The target was a flavodoxin-like domain-containing protein from Anaerolineae.

Target sequence (possibly a single domain): MNVLVGYASAHGSTAEIAEFIGKELAKRDFNVTVSNVADVQSLDGYDAFVLGSAIHAQMWLTEMSQFLERFRGKLTNMPVAFFITCIRVLEPDGYEHSLHEYVNHRILKQFHLKELTAFAGRLEMDAVDWNERWTLAARYDGAEPPGNYNQDFRNWQTIQAWSQKVADKFLFV

Starting minibinder sequence: MPRKLTDDELIEEILAIIRRRSAEHGVDPDVVERLLDAVDEAFAEKGGSSIFRVMAESQPQIDDDDLHRELHDEIIALWRANR

All structures here were computed, and every effect on binding is a prediction drawn from them rather than a measurement.

The first variant carried F52V, in helix 3 of the binder. The starting design, which served as the parent, could not be placed on the target with confidence, so F52 had no known partners. The predicted effect was negative, and the parent was kept. The variant had no reliable placement either, leaving no contacts to explain the result. Valine offers less hydrophobic surface than phenylalanine and is less comfortable in a helix, and either could have mattered.

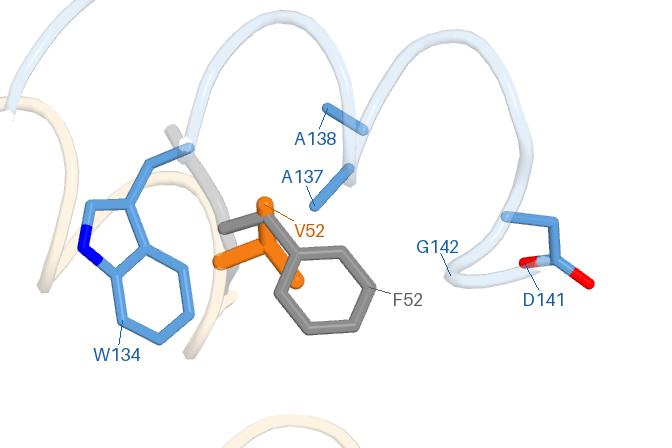
F52V beside target W134, A137, A138, D141 and G142, with the old side chain in gray, the new one in orange and target residues in blue. These views use one predicted model apiece and draw its polar contacts as dashes; the discussion ignores those that don't recur across predictions.

S49A+H68Q removed a hydroxyl from binder helix 3 and replaced an imidazole with an amide in helix 4. Neither old residue had contacts that could be trusted. The modelled interaction stayed about the same, and neither substitution was retained. The binder's position remained uncertain, so the variant said little about what either site needed.

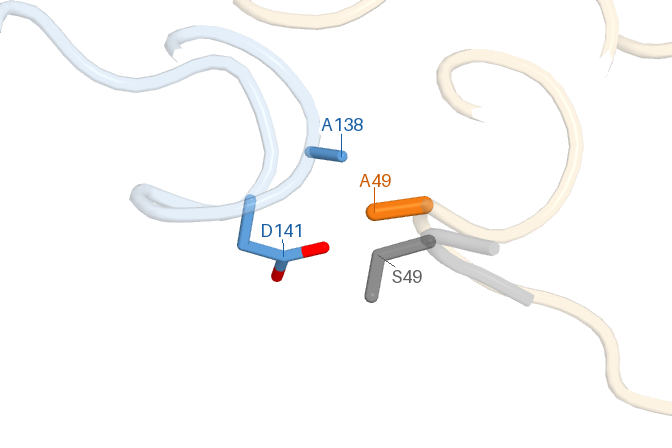
S49A, from the S49A+H68Q variant, near target A138 and D141.

S49V+E57L exchanged two polar residues of helix 3, both still without assignable partners, for hydrophobic ones. This weakened the modelled interaction, and the pair was dropped. Again no dependable binding arrangement emerged. Losing the negative charge at binder position 57 was one possible cause, but the substitutions could not be separated in this variant.

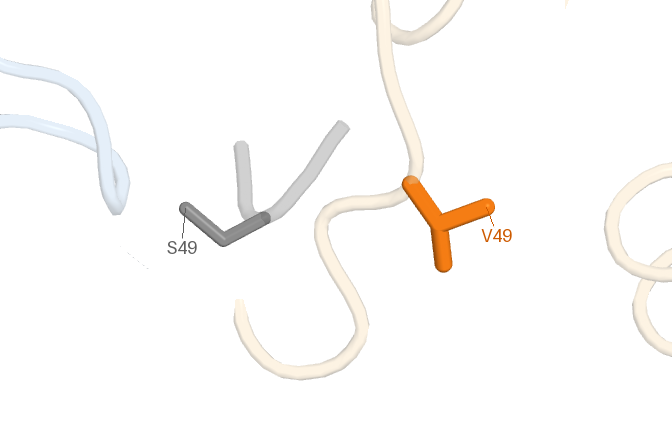
S49V, from S49V+E57L, with the old binder overlaid on the new pose and no target residue near enough to draw.

S49V was then tested alone in the same unplaced parent. Its predicted effect was neutral, and serine stayed. This model could be read for contacts, but V49 made no consistent ones with the target. Since valine alone was tolerated, the preceding loss probably came from E57L or from the combination.

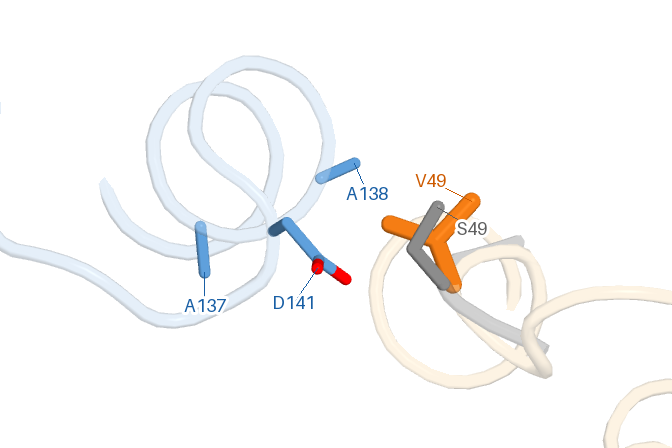
S49V with target A137, A138 and D141.

E57D+L71I shortened an acidic side chain in helix 3 and moved the branch point of a hydrophobic one in helix 4. The partners of E57 and L71 in the parent were unknown. The modelled interaction was essentially unchanged, so the parent stood. In the variant, D57 formed a salt bridge with target R88 and I71 rested against target W134. Both pairings were chemically sensible, acid with base and aliphatic carbon with an aromatic ring, yet together they brought no net gain.

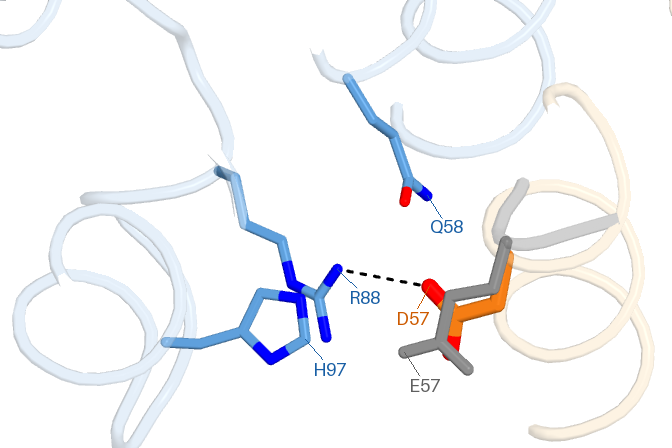
E57D, from E57D+L71I, among target Q58, R88 and H97.

Q59P placed a proline in the binder loop between helices 3 and 4, where the glutamine had no established contacts. The modelled interaction got stronger, and this variant became the parent. The binder now had a defined position on the target, although P59 itself made no lasting contact. The benefit was therefore probably indirect. Proline restricts the backbone, and a stiffer loop may have helped present the flanking helices in one consistent arrangement.

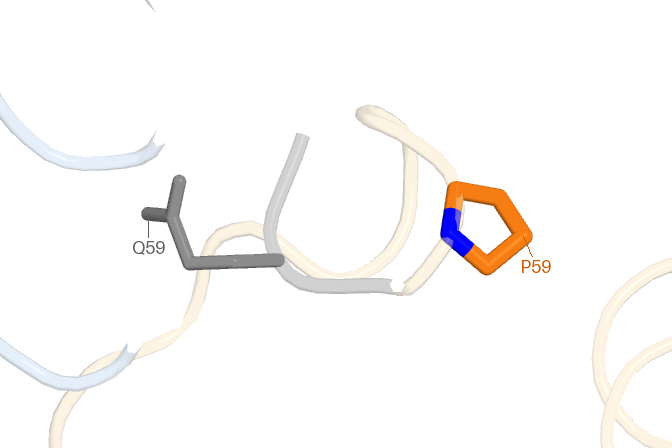
Q59P, with the old binder superimposed on the new pose and no target residue within drawing range.

E57D was next made by itself in the P59 parent. Binder E57 had formed a salt bridge with target R88, and had both hydrogen-bonded to and packed against target H97. The predicted effect was positive, and D57 was carried forward. Aspartate preserved all of those interactions. Elsewhere, binder R53 shifted its packing from target E91 to P92, and binder R80 gained contact with target A143. The shorter acid may have held the same partners with less flexibility, or let the binder settle a little differently. Its earlier neutral showing had included L71I and lacked P59, so either difference could have masked the benefit.

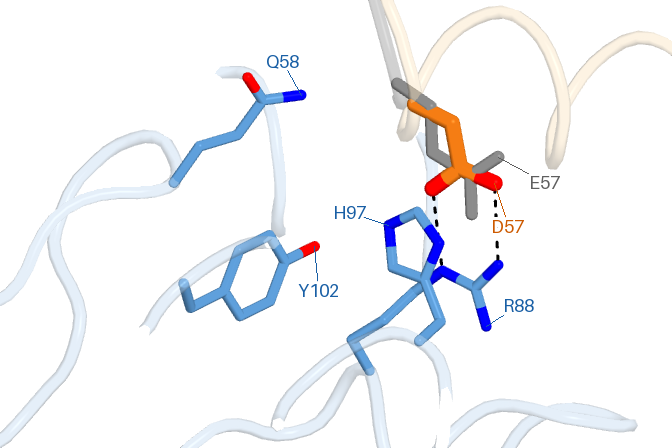
E57D with target Q58, R88, H97 and Y102.

H68M altered a helix 4 residue that lay against target W130 and hydrogen-bonded to target W134. The modelled interaction became weaker, and histidine was kept. M68 touched both tryptophans but made no hydrogen bond. Other packing also disappeared: binder R53 on target P92, binder S58 on target W130, and binder L71 on target W134. A flexible thioether seemed a poor replacement for a flat, polar ring here, even though it could reach the same aromatic surface.

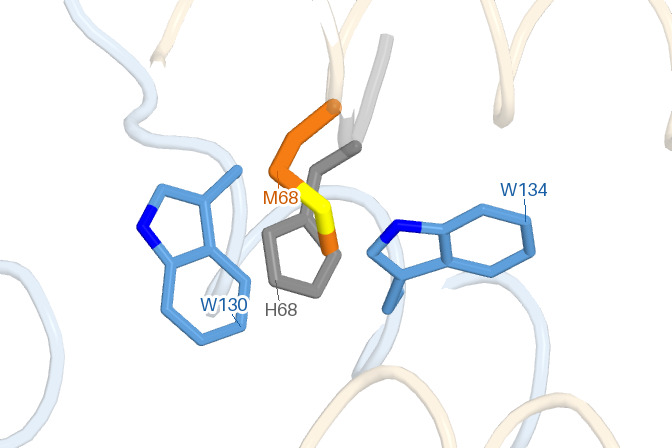
H68M next to target W130 and W134.

Q61L+H72T combined a loop substitution with one in helix 4. Binder Q61 had no persistent target contact, while H72 packed against target R133 and W134. The predicted effect was strongly positive, and both substitutions entered the parent. T72 kept the histidine's partners, added packing on target W130 and hydrogen-bonded to R133. L61, like the glutamine, made no regular contact.

The surrounding interface rearranged as well. Binder P60 came to rest on target W130, binder D65 gained a hydrogen bond to target H56, and binder R53 moved back from target P92 to E91. Binder S58 lost its packing on target W130, and binder D63 lost its hydrogen bond to that residue. Threonine's methyl and hydroxyl groups plausibly suited a site bordered by tryptophans and an arginine, and its small size may have let the helix sit closer. L61 could also have reshaped the loop, however, and neither substitution was tested alone.

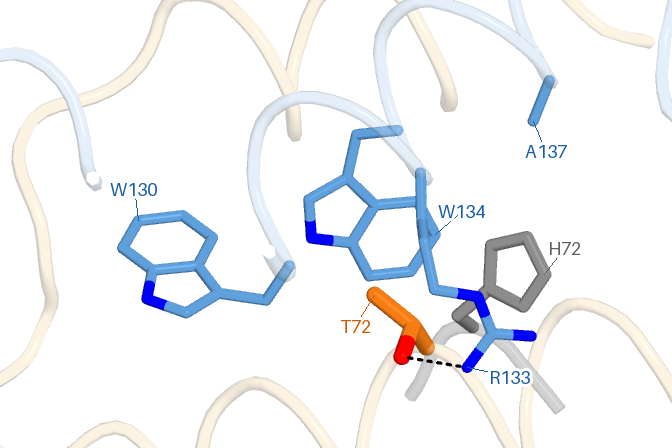
H72T, from Q61L+H72T, with target W130, R133, W134 and A137.

A56M+H68M introduced methionines into helices 3 and 4. Binder A56 had packed on target W134 and made backbone hydrogen bonds with target Q58 and N131. In this parent, H68 simply lay against target W130. The result was a weaker modelled interaction, and the variant was set aside. M56 reached target R88, W134, T135 and A138 and kept the bond to Q58, but lost the one to N131. M68 still touched W130. Binder R53 moved away from both target E91 and the like-charged R88. The extra bulk at position 56 may have displaced helix 3, although M68 could have shared the blame.

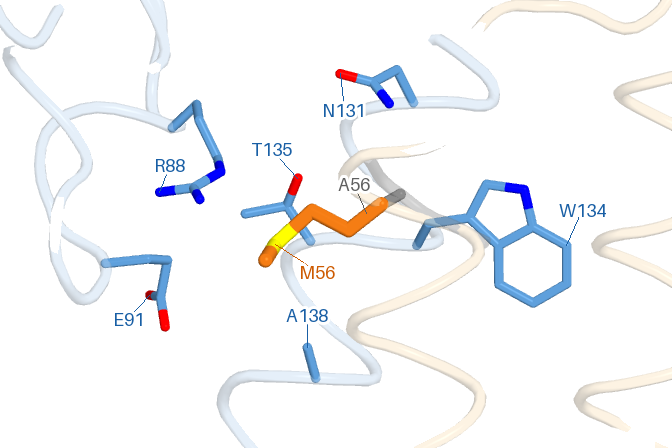
A56M, from A56M+H68M, surrounded by target R88, E91, N131, W134, T135 and A138.

H68M was also tried alone in this parent, again replacing the histidine that packed on target W130. The modelled interaction got much weaker, so H68 remained. Methionine maintained contact with W130, but binder P60 lost its packing on that tryptophan and binder D65 lost its hydrogen bond to target H56. Since H68 had no hydrogen bond to the target in this parent, a lost bond could not account for both single H68M results. More likely, the ring's shape helped organize the neighboring binder residues around W130. The contacts did not make clear why the penalty was smaller when A56M was also present.

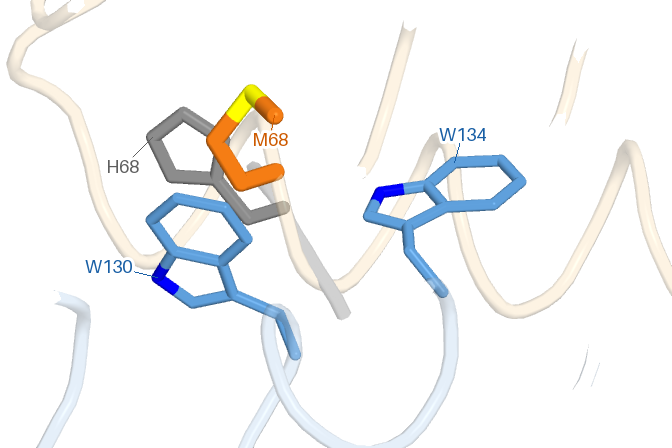
H68M alone, shown with target W130 and W134.

A56D+R80E added negative charge at two interface sites. Binder A56 sat against target W134, with backbone hydrogen bonds to target Q58 and N131. Binder R80, in helix 4, hydrogen-bonded to the backbone of target G142 and A143, and both packed against and formed a salt bridge with target E144. The predicted effect was strongly negative, and the pair was discarded. The binder could no longer be positioned reliably. Judging from the parent, D56 would have pushed a charge into a snug site beside a tryptophan, while E80 would have faced another acid and been unable to donate arginine's hydrogen bonds. Either could have been damaging, and their shares were unresolved.

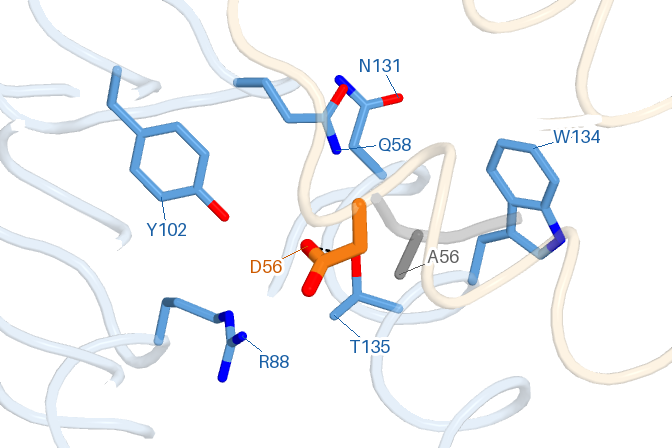
A56D, from A56D+R80E, with target Q58, R88, Y102, N131, W134 and T135.

A56M on its own enlarged that same alanine, with its packing on target W134 and its backbone bonds to target Q58 and N131. The modelled interaction weakened, and the parent was unchanged. M56 spread across target R88, E91, W134, T135 and A138, but both backbone hydrogen bonds were gone. Binder R53 again withdrew from target R88 and E91. A small residue apparently allowed the end of helix 3 to approach closely enough for backbone bonding, and wider side-chain contact did not make up for losing that fit.

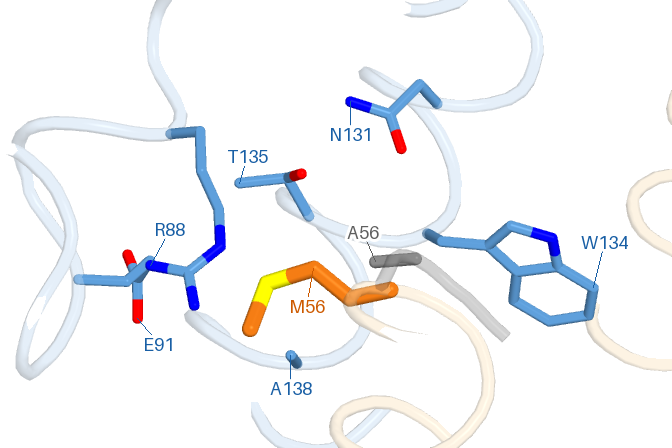
A56M alone, amid target R88, E91, N131, W134, T135 and A138.

D40A+E41T removed two acids from binder helix 2, neither of which engaged the target consistently. The predicted effect was negligible, and the substitutions were not kept. A40 and T41 also stayed out of contact, suggesting that these charges mattered little to the interface.

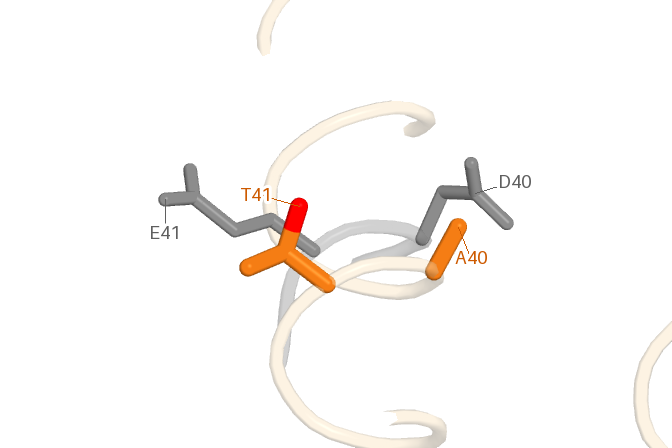
D40A+E41T, with no target residue close enough to show.

A44S added a hydroxyl further along helix 2, at an alanine with no stable target contact. The modelled interaction held about level, and alanine was retained. S44 found no target partner, presumably because it lay too far away.

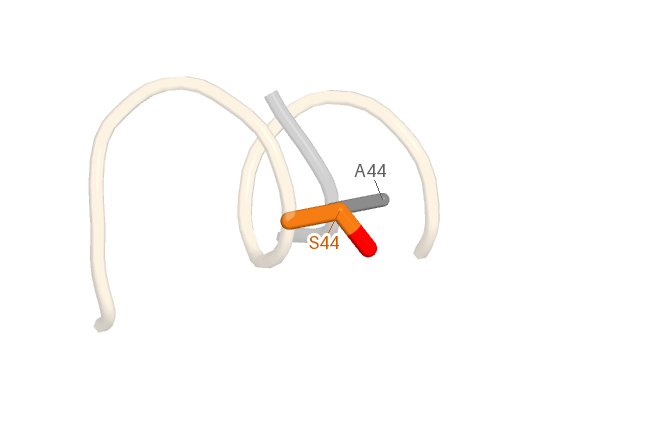
A44S, with no target residue in drawing distance.

E41T was examined singly, replacing the helix 2 glutamate that sat clear of the target. With a neutral predicted effect, it left the parent in place. T41 made no sustained contact, in line with the other helix 2 variants.

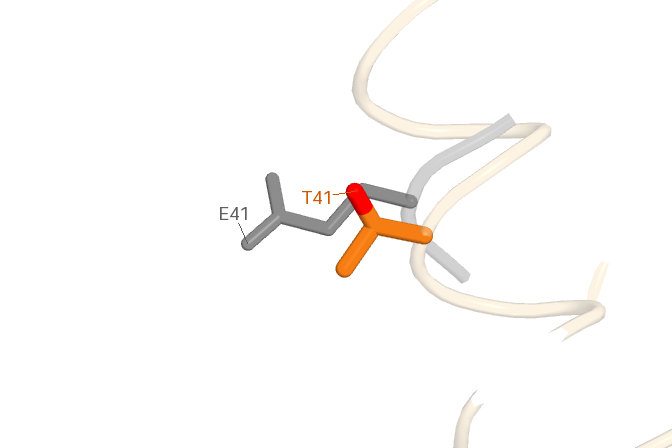
E41T alone, with no target residue near enough to include.

The best design overall was E57D+Q59P+Q61L+H72T. Its modelled interaction was much stronger than that of the starting design, and its interface was predicted with confidence.

Final sequence: MPRKLTDDELIEEILAIIRRRSAEHGVDPDVVERLLDAVDEAFAEKGGSSIFRVMADSPPLIDDDDLHRELTDEIIALWRANR

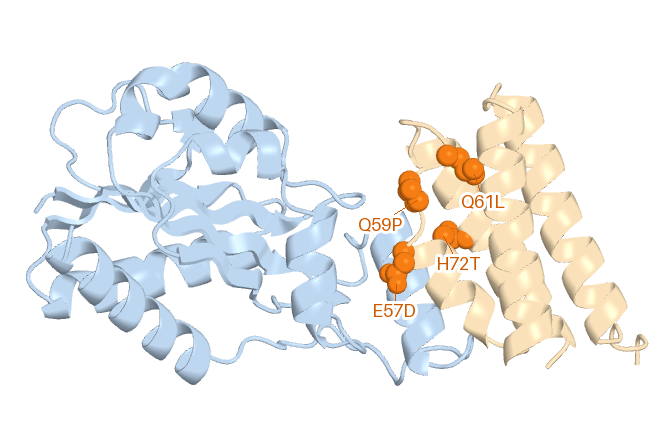
The whole final complex, with the target in pale blue, the binder in pale orange and side chains that differ from the start as orange spheres.

Against this target, the predictions favored a binder that used helices 3 and 4 and their connecting loop to enclose target W130 and W134. Binder F52, M55, A56, I75 and I76 supplied hydrophobic packing on W134, while binder P60, D65 and H68 gathered around W130. The small, hydroxyl-bearing T72 touched both rings and hydrogen-bonded to target R133. Binder position 56 did best as alanine, with its backbone close to target Q58 and N131, and position 68 did better as histidine than as methionine. Proline was favored at loop position 59 despite making no steady contact, and L61 was supported only in combination with T72.

Around that core, the models favored complementary charges: a short acid at binder position 57 for target R88 and H97, binder D73 for target R133, binder R53 for target E91, and binder R80 for target E144 and the neighboring backbone. Binder S49 and W79 added hydrogen bonds to target D141. Several of these roles, including those of R53, D73 and W79, were seen in the structure but never tested by substitution. The predictions argued against methionine at binder position 56 or 68, against acids placed together at 56 and 80, and, less firmly, against shrinking F52 to valine. The helix 2 substitutions tried offered no predicted gain.